# Side-chain swaps in a minibinder against CsoR

The target is the bacterial copper-sensing transcriptional repressor CsoR: MGDEINENCSTCETETSGTRTAHHDEKIIKELINRLNRIEGQVRGVKGMIERHVYCDDVLNQITSAQSALDGVSKLLLEKHFKSCVKDRLSQGDDEVIDELLKTIFRMKR

The starting binder is: SKREIRAALRQLKRDYEDFVDFLNEIVIALHELIDSSGSISSRRAQRLKNKVSRRINEFKRETLRRYRHEKRILERLLRQ

All structures and changes in binding described here come from prediction, not measurement.

## Phenylalanine 19 to tyrosine, arginine 44 to lysine

Phe19, in the binder's first helix, rests against target Lys109. Arg44, in the second, forms a salt bridge with target Asp95 and a hydrogen bond to the Leu90 backbone. Swapping both is computed to be neutral, so the starting design stays.

Tyr19 adds a hydrogen bond to the backbone of target Ile105, while Lys44 keeps the salt bridge but loses its backbone bond. The gains and losses may cancel.

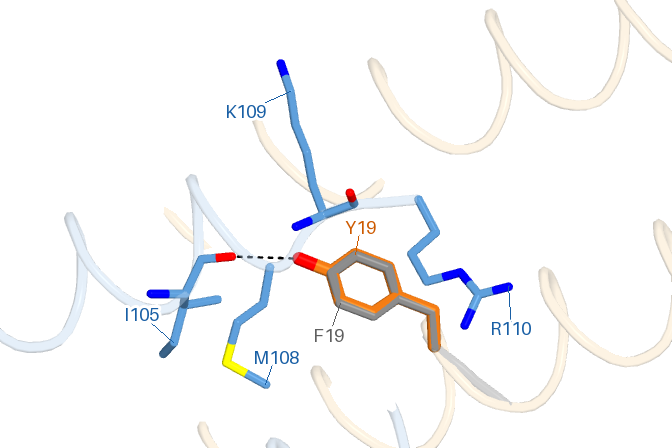
Phenylalanine 19 (gray, overlaid on the new pose) to tyrosine (orange), with target Ile105 and Lys109 in blue. Dashes in these pictures mark polar contacts in a single prediction; some don't hold up in repeat predictions, and the text doesn't count them.

## Arginine 55 to tryptophan

The binder's Arg55, in the second helix, pairs with target Asp99 and touches Leu102. The computed effect is negligible, and the swap is dropped. Trp55 lies against target Leu102 and Lys103, suggesting that the salt bridge is dispensable or that the ring's packing compensates.

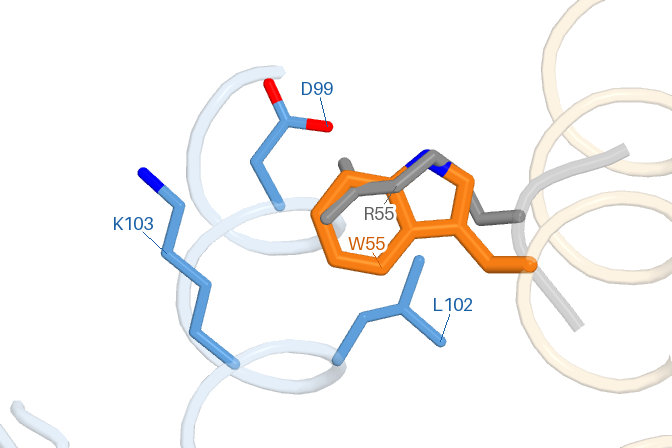
Arginine 55 to tryptophan, near target Asp99, Leu102 and Lys103.

## Leucine 33 to histidine, isoleucine 40 to phenylalanine

Leu33, in the binder's first helix, contacts target Lys83 and Val86, while Ile40, in its loop, meets target Leu90. This pair of swaps is computed to be unfavorable and is discarded.

No reliable binding arrangement emerges. Polar histidine may suit a nonpolar contact poorly, or phenylalanine may crowd the loop.

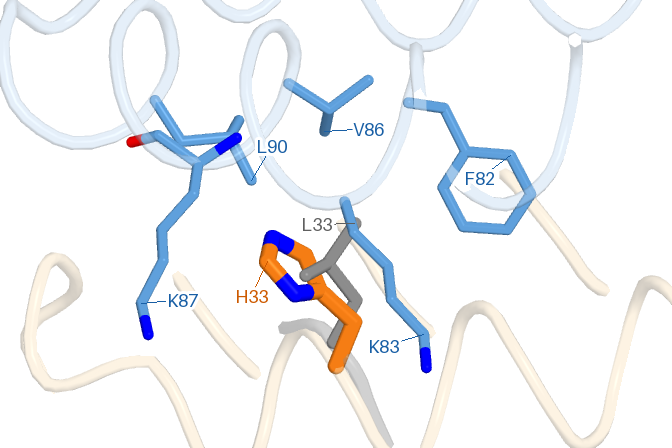
Leucine 33 to histidine, overlaid on the earlier pose beside target Lys83 and Val86.

## Phenylalanine 19 to aspartate, phenylalanine 22 to isoleucine

Both rings, on the binder's first helix, touch target Lys109, and Phe22 also reaches target Lys75 and Ile105. Replacing them is computed to be unfavorable, so both remain. The binder cannot be placed with confidence, perhaps because too much aromatic surface disappears at once.

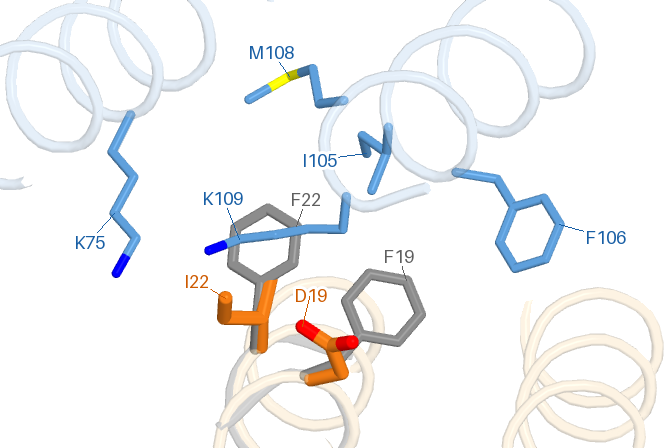
Phenylalanine 19 to aspartate and phenylalanine 22 to isoleucine, overlaid on the earlier pose near target Ile105 and Lys109.

## Phenylalanine 19 to serine, leucine 48 to asparagine

The binder's Phe19 meets target Lys109, and its second-helix Leu48 meets target Asp95. Computed binding hardly changes, and neither swap is kept.

Ser19 has no stable partner, while Asn48 hydrogen-bonds to target Asp95. The ring at position 19 therefore seems expendable, which points to Ile22 or the charge of Asp19 as the previous design's problem.

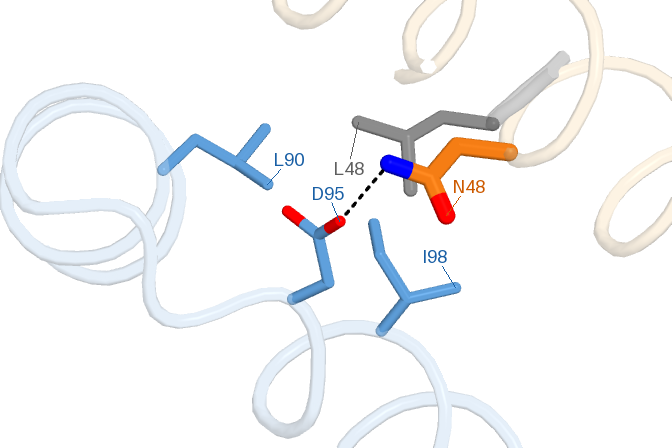
Leucine 48 to asparagine, near target Leu90, Asp95 and Ile98.

## Isoleucine 26 to glutamine, arginine 55 to glutamate

Ile26, in the binder's first helix, touches target Ile105, and Arg55 contacts target Asp99 and Leu102. Together the swaps are computed to be favorable, making this the best design so far.

Gln26 and Glu55 preserve the packing, and binder Ile56 gains contact with target Phe106. Closer packing may outweigh the repulsion expected between Glu55 and target Asp99, but neither swap can be credited alone.

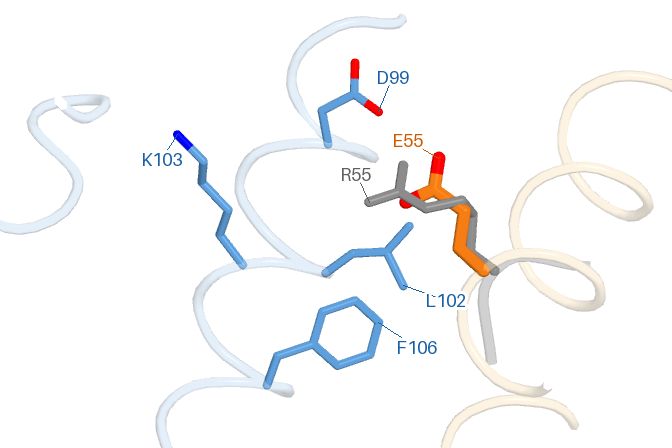
Arginine 55 to glutamate, near target Asp99, Leu102 and Phe106.

## Leucine 30 to arginine, lysine 51 to phenylalanine, phenylalanine 59 to leucine

The binder's first-helix Leu30 sits against target Leu101. On its second helix, Lys51 pairs with target Asp99 and Phe59 touches target Phe106. The combination is computed to be strongly unfavorable and is set aside.

The complex becomes too uncertain to assign contacts. Burying arginine's charge among nonpolar residues is a plausible cause, although the other swaps may contribute.

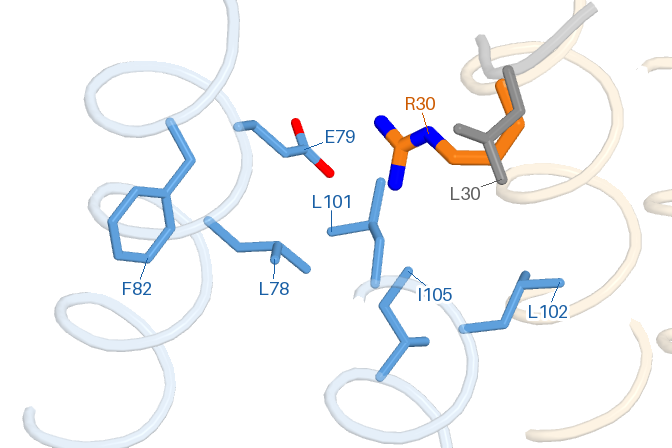
Leucine 30 to arginine, near target Phe82, Leu101 and Ile105.

## Phenylalanine 59 to tyrosine

This swap adds a hydroxyl to the binder ring that meets target Phe106. It is computed to be neutral, and phenylalanine stays. Tyr59 keeps the contact and hydrogen-bonds to that residue's backbone, which may only repay the cost of taking the hydroxyl out of water.

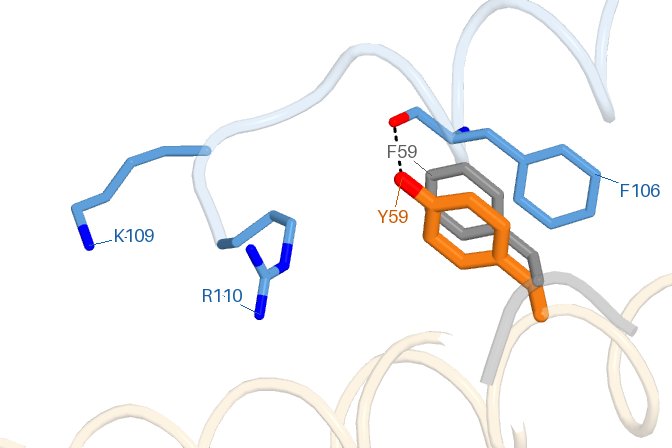
Phenylalanine 59 to tyrosine, beside target Phe106 and Lys109.

## Arginine 44 to methionine, leucine 48 to tyrosine, phenylalanine 59 to methionine

The binder's Arg44 engages target Leu90, Gly93 and Asp95, while its Leu48 and Phe59 touch target Asp95 and Phe106, respectively. The design is computed to be unfavorable and is not kept.

Tyr48 and Met59 both find additional partners, but Met44 holds none, and binder Leu30 leaves target Leu101. Losing arginine's charge and hydrogen bond probably outweighs the additions.

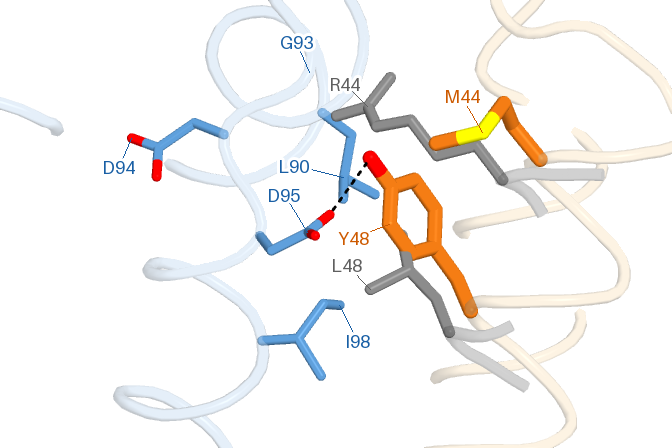
Leucine 48 to tyrosine and arginine 44 to methionine, near target Leu90 and Asp95.

## Arginine 44 to histidine, isoleucine 56 to leucine

Along the binder's second helix, Arg44 pairs with target Asp95, and Ile56 lies against target Leu102 and Phe106. These swaps, computed to be unfavorable, are dropped.

His44 offers Asp95 a hydrogen bond in place of the salt bridge, and Leu56 loses Phe106. Either the shorter, mostly uncharged histidine or leucine's different branching could be responsible.

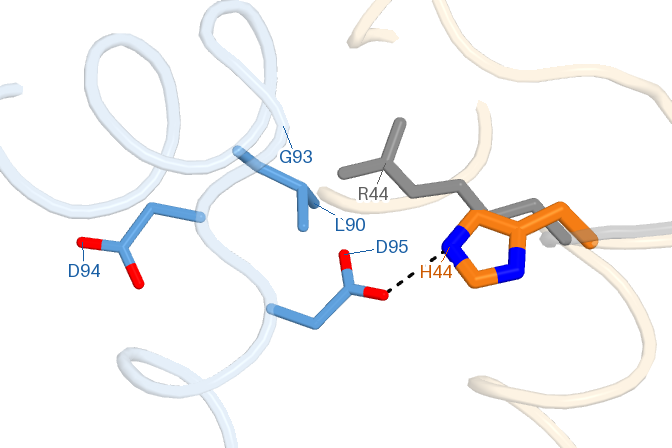
Arginine 44 to histidine, near target Leu90, Gly93 and Asp95.

## Phenylalanine 19 to tryptophan

In the best design so far, Phe19 touches target Met108 and Lys109. Enlarging the ring is computed to make little difference, so phenylalanine stays. Trp19 has the same partners, consistent with a position that is insensitive to size.

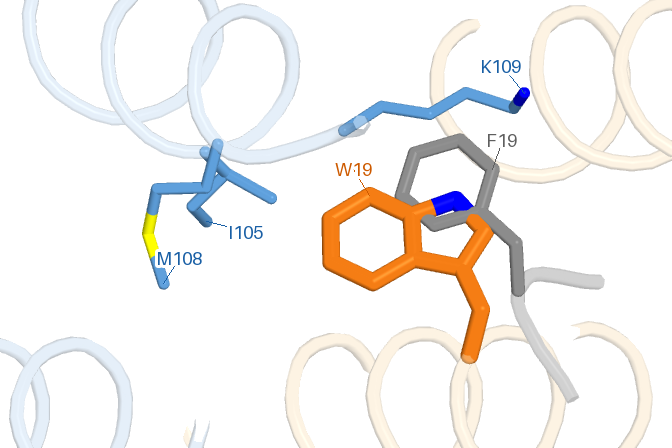
Phenylalanine 19 to tryptophan, beside target Met108 and Lys109.

## Serine 36 to aspartate, arginine 44 to isoleucine

Ser36, in the binder's first helix, grazes target Lys87, while Arg44 bonds to target Leu90 and Asp95. The result is computed to be unfavorable, and neither swap carries forward.

Asp36 remains marginal, Ile44 makes no lasting contact, and binder Leu30 and Leu33 lose packing. Removing the positive charge at position 44 again looks costly.

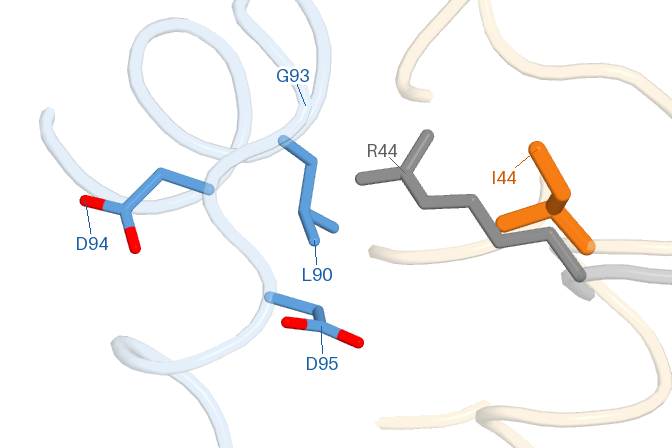
Arginine 44 to isoleucine, near target Leu90 and Asp95.

## Serine 39 to threonine

Ser39, in the binder's loop, only brushes target Ser91. The swap is computed to be neutral and is not retained. Thr39 is just as peripheral, so its extra methyl group probably buries little surface.

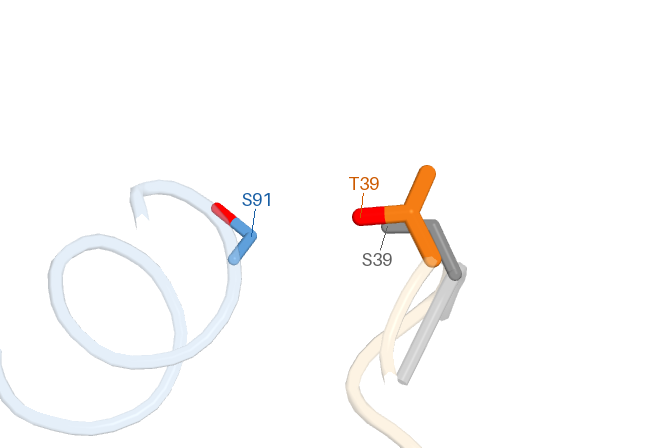
Serine 39 to threonine, beside target Ser91.

## Phenylalanine 22 to isoleucine, serine 37 to tryptophan

The binder's Phe22 nestles among target Lys75, Leu78, Ile105 and Met108, and its loop residue Ser37 skims target Lys87, Leu90 and Ser91. This design is computed to be strongly unfavorable and is discarded.

No dependable pose is found. Both designs containing Ile22 behave this way, suggesting that the site needs the broad ring, although tryptophan's bulk may add to the damage.

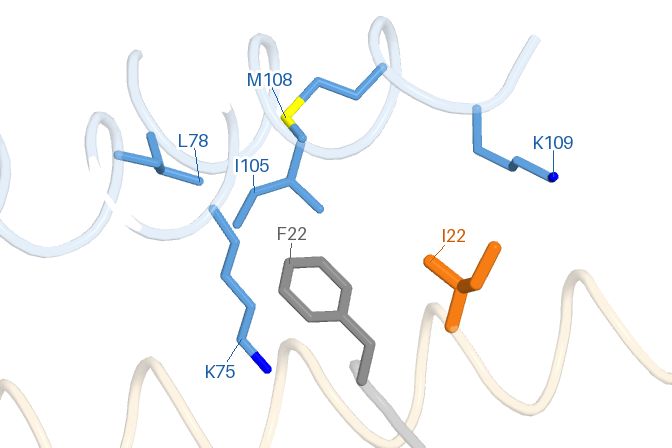
Phenylalanine 22 to isoleucine, among target Lys75, Leu78, Ile105 and Met108.

## Leucine 33 to phenylalanine, glycine 38 to alanine, leucine 48 to methionine

On the binder, Leu33 touches target Val86 and Lys87, the loop's Gly38 has no stable partner, and Leu48 meets target Asp95. Changing all three is computed to be unfavorable, so none is kept.

Phe33 and Met48 widen their contacts and Ala38 makes none, but binder Phe22 loses target Leu78. Added bulk may shift the binder and loosen its fit elsewhere.

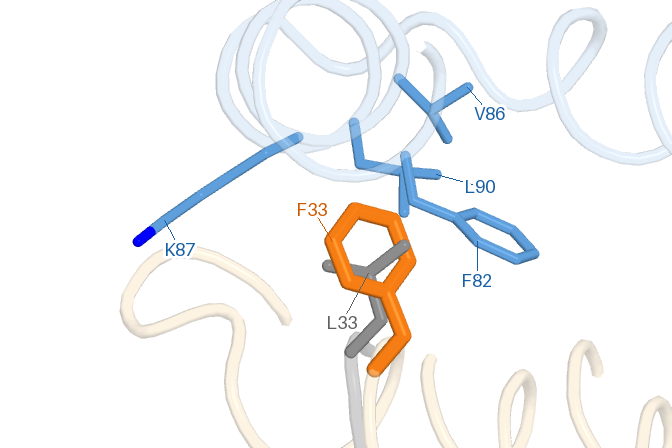
Leucine 33 to phenylalanine, among target Phe82, Val86, Lys87 and Leu90.

## Alanine 7 to arginine, isoleucine 34 to leucine, serine 37 to isoleucine

In the binder's first helix, Ala7 lacks a steady contact and Ile34 touches target Ile98. The loop's Ser37 lies at the fringe of target Lys87, Leu90 and Ser91. The swaps are computed to be favorable, and all three join the best design so far.

Ile37 now settles against target Lys87 and Leu90, whereas Arg7 only grazes target Asp57 and Leu34 brushes target Leu90. Nonpolar packing by Ile37 is a likely contributor, though no design isolates it.

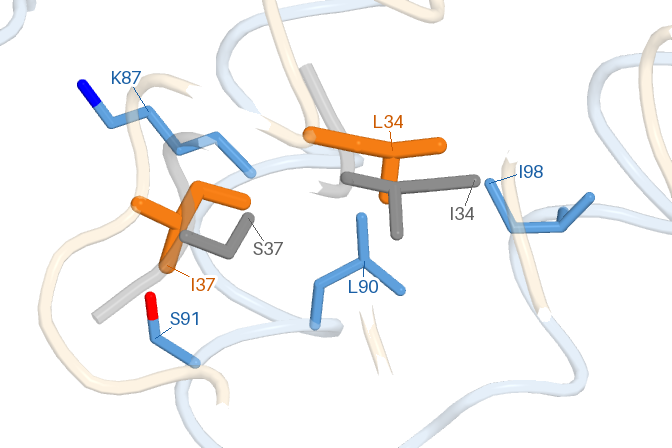
Serine 37 to isoleucine and isoleucine 34 to leucine, near target Lys87, Leu90 and Ile98.

## Glutamate 4 to methionine

Glu4, early in the binder's first helix, has no lasting contact with the target. This single swap is computed to be favorable and is carried forward.

Met4 lightly touches target Asp57 and Leu60, and binder Arg7 now rests on Leu60. Removing a negative charge near Asp57 may let this end of the helix approach more closely.

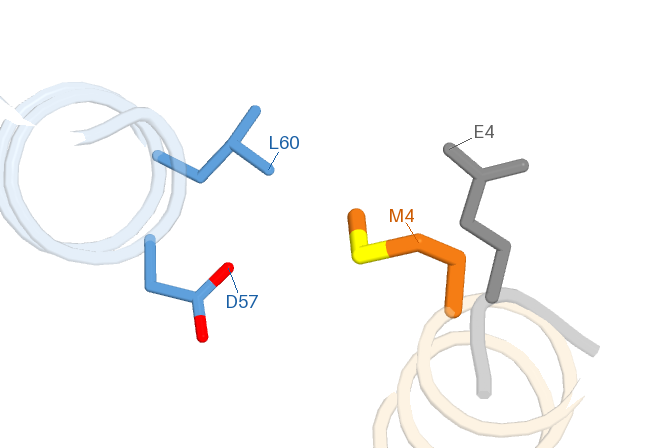
Glutamate 4 to methionine, near target Asp57 and Leu60.

## Aspartate 21 to alanine, isoleucine 40 to methionine, phenylalanine 59 to glutamate

The binder's first-helix Asp21 has no steady partner, Ile40 touches target Leu90, and Phe59 meets target Phe106 and Lys109. Computed binding is essentially unchanged, and the swaps are left out.

Ala21 stays out of contact, Met40 retains Leu90, and Glu59 still lies against Phe106. Position 59 apparently does not require a ring.

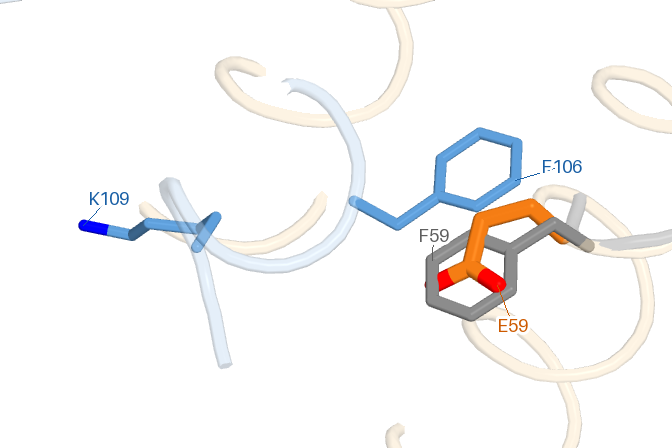
Phenylalanine 59 to glutamate, beside target Phe106 and Lys109.

## What CsoR wants from a binder

The best design overall carries Met4, Arg7, Gln26, Leu34, Ile37 and Glu55. Its binding is computed to be far more favorable than that of the start, with a confidently predicted interface.

Its sequence is: SKRMIRRALRQLKRDYEDFVDFLNEQVIALHELLDSIGSISSRRAQRLKNKVSREINEFKRETLRRYRHEKRILERLLRQ

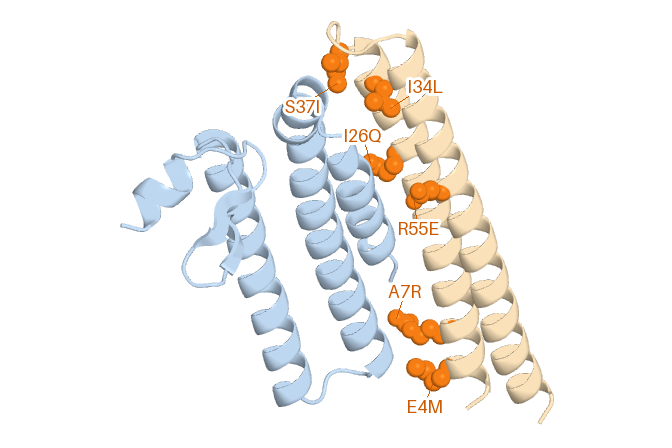
The final complex, with the target pale blue, the binder pale orange and the swapped side chains as orange spheres.

The predictions favor a nonpolar core on the binder: Phe22 against target Leu78, Ile105 and Met108, Leu30 and Leu33 against target Phe82, and Ile56 against target Leu102 and Phe106. Beside it, they favor a long, positive side chain at position 44, arginine or lysine, to pair with target Asp95. At the edges, they favor nonpolar loop residues at 37 and 40 against target Leu90, and methionine over glutamate at 4, alongside Arg7, near target Asp57 and Leu60. Gln26 and Glu55 are supported only as a pair, while binder positions 19 and 59 accept varied side chains.

The predictions argue against removing the charge at 44, shrinking the ring at 22, introducing a charge at 30 or placing a ring at 33, although each warning rests on combined swaps. Extra contacts alone often leave predicted binding no better, so additions are most promising when the core packing and the salt bridge to target Asp95 stay intact.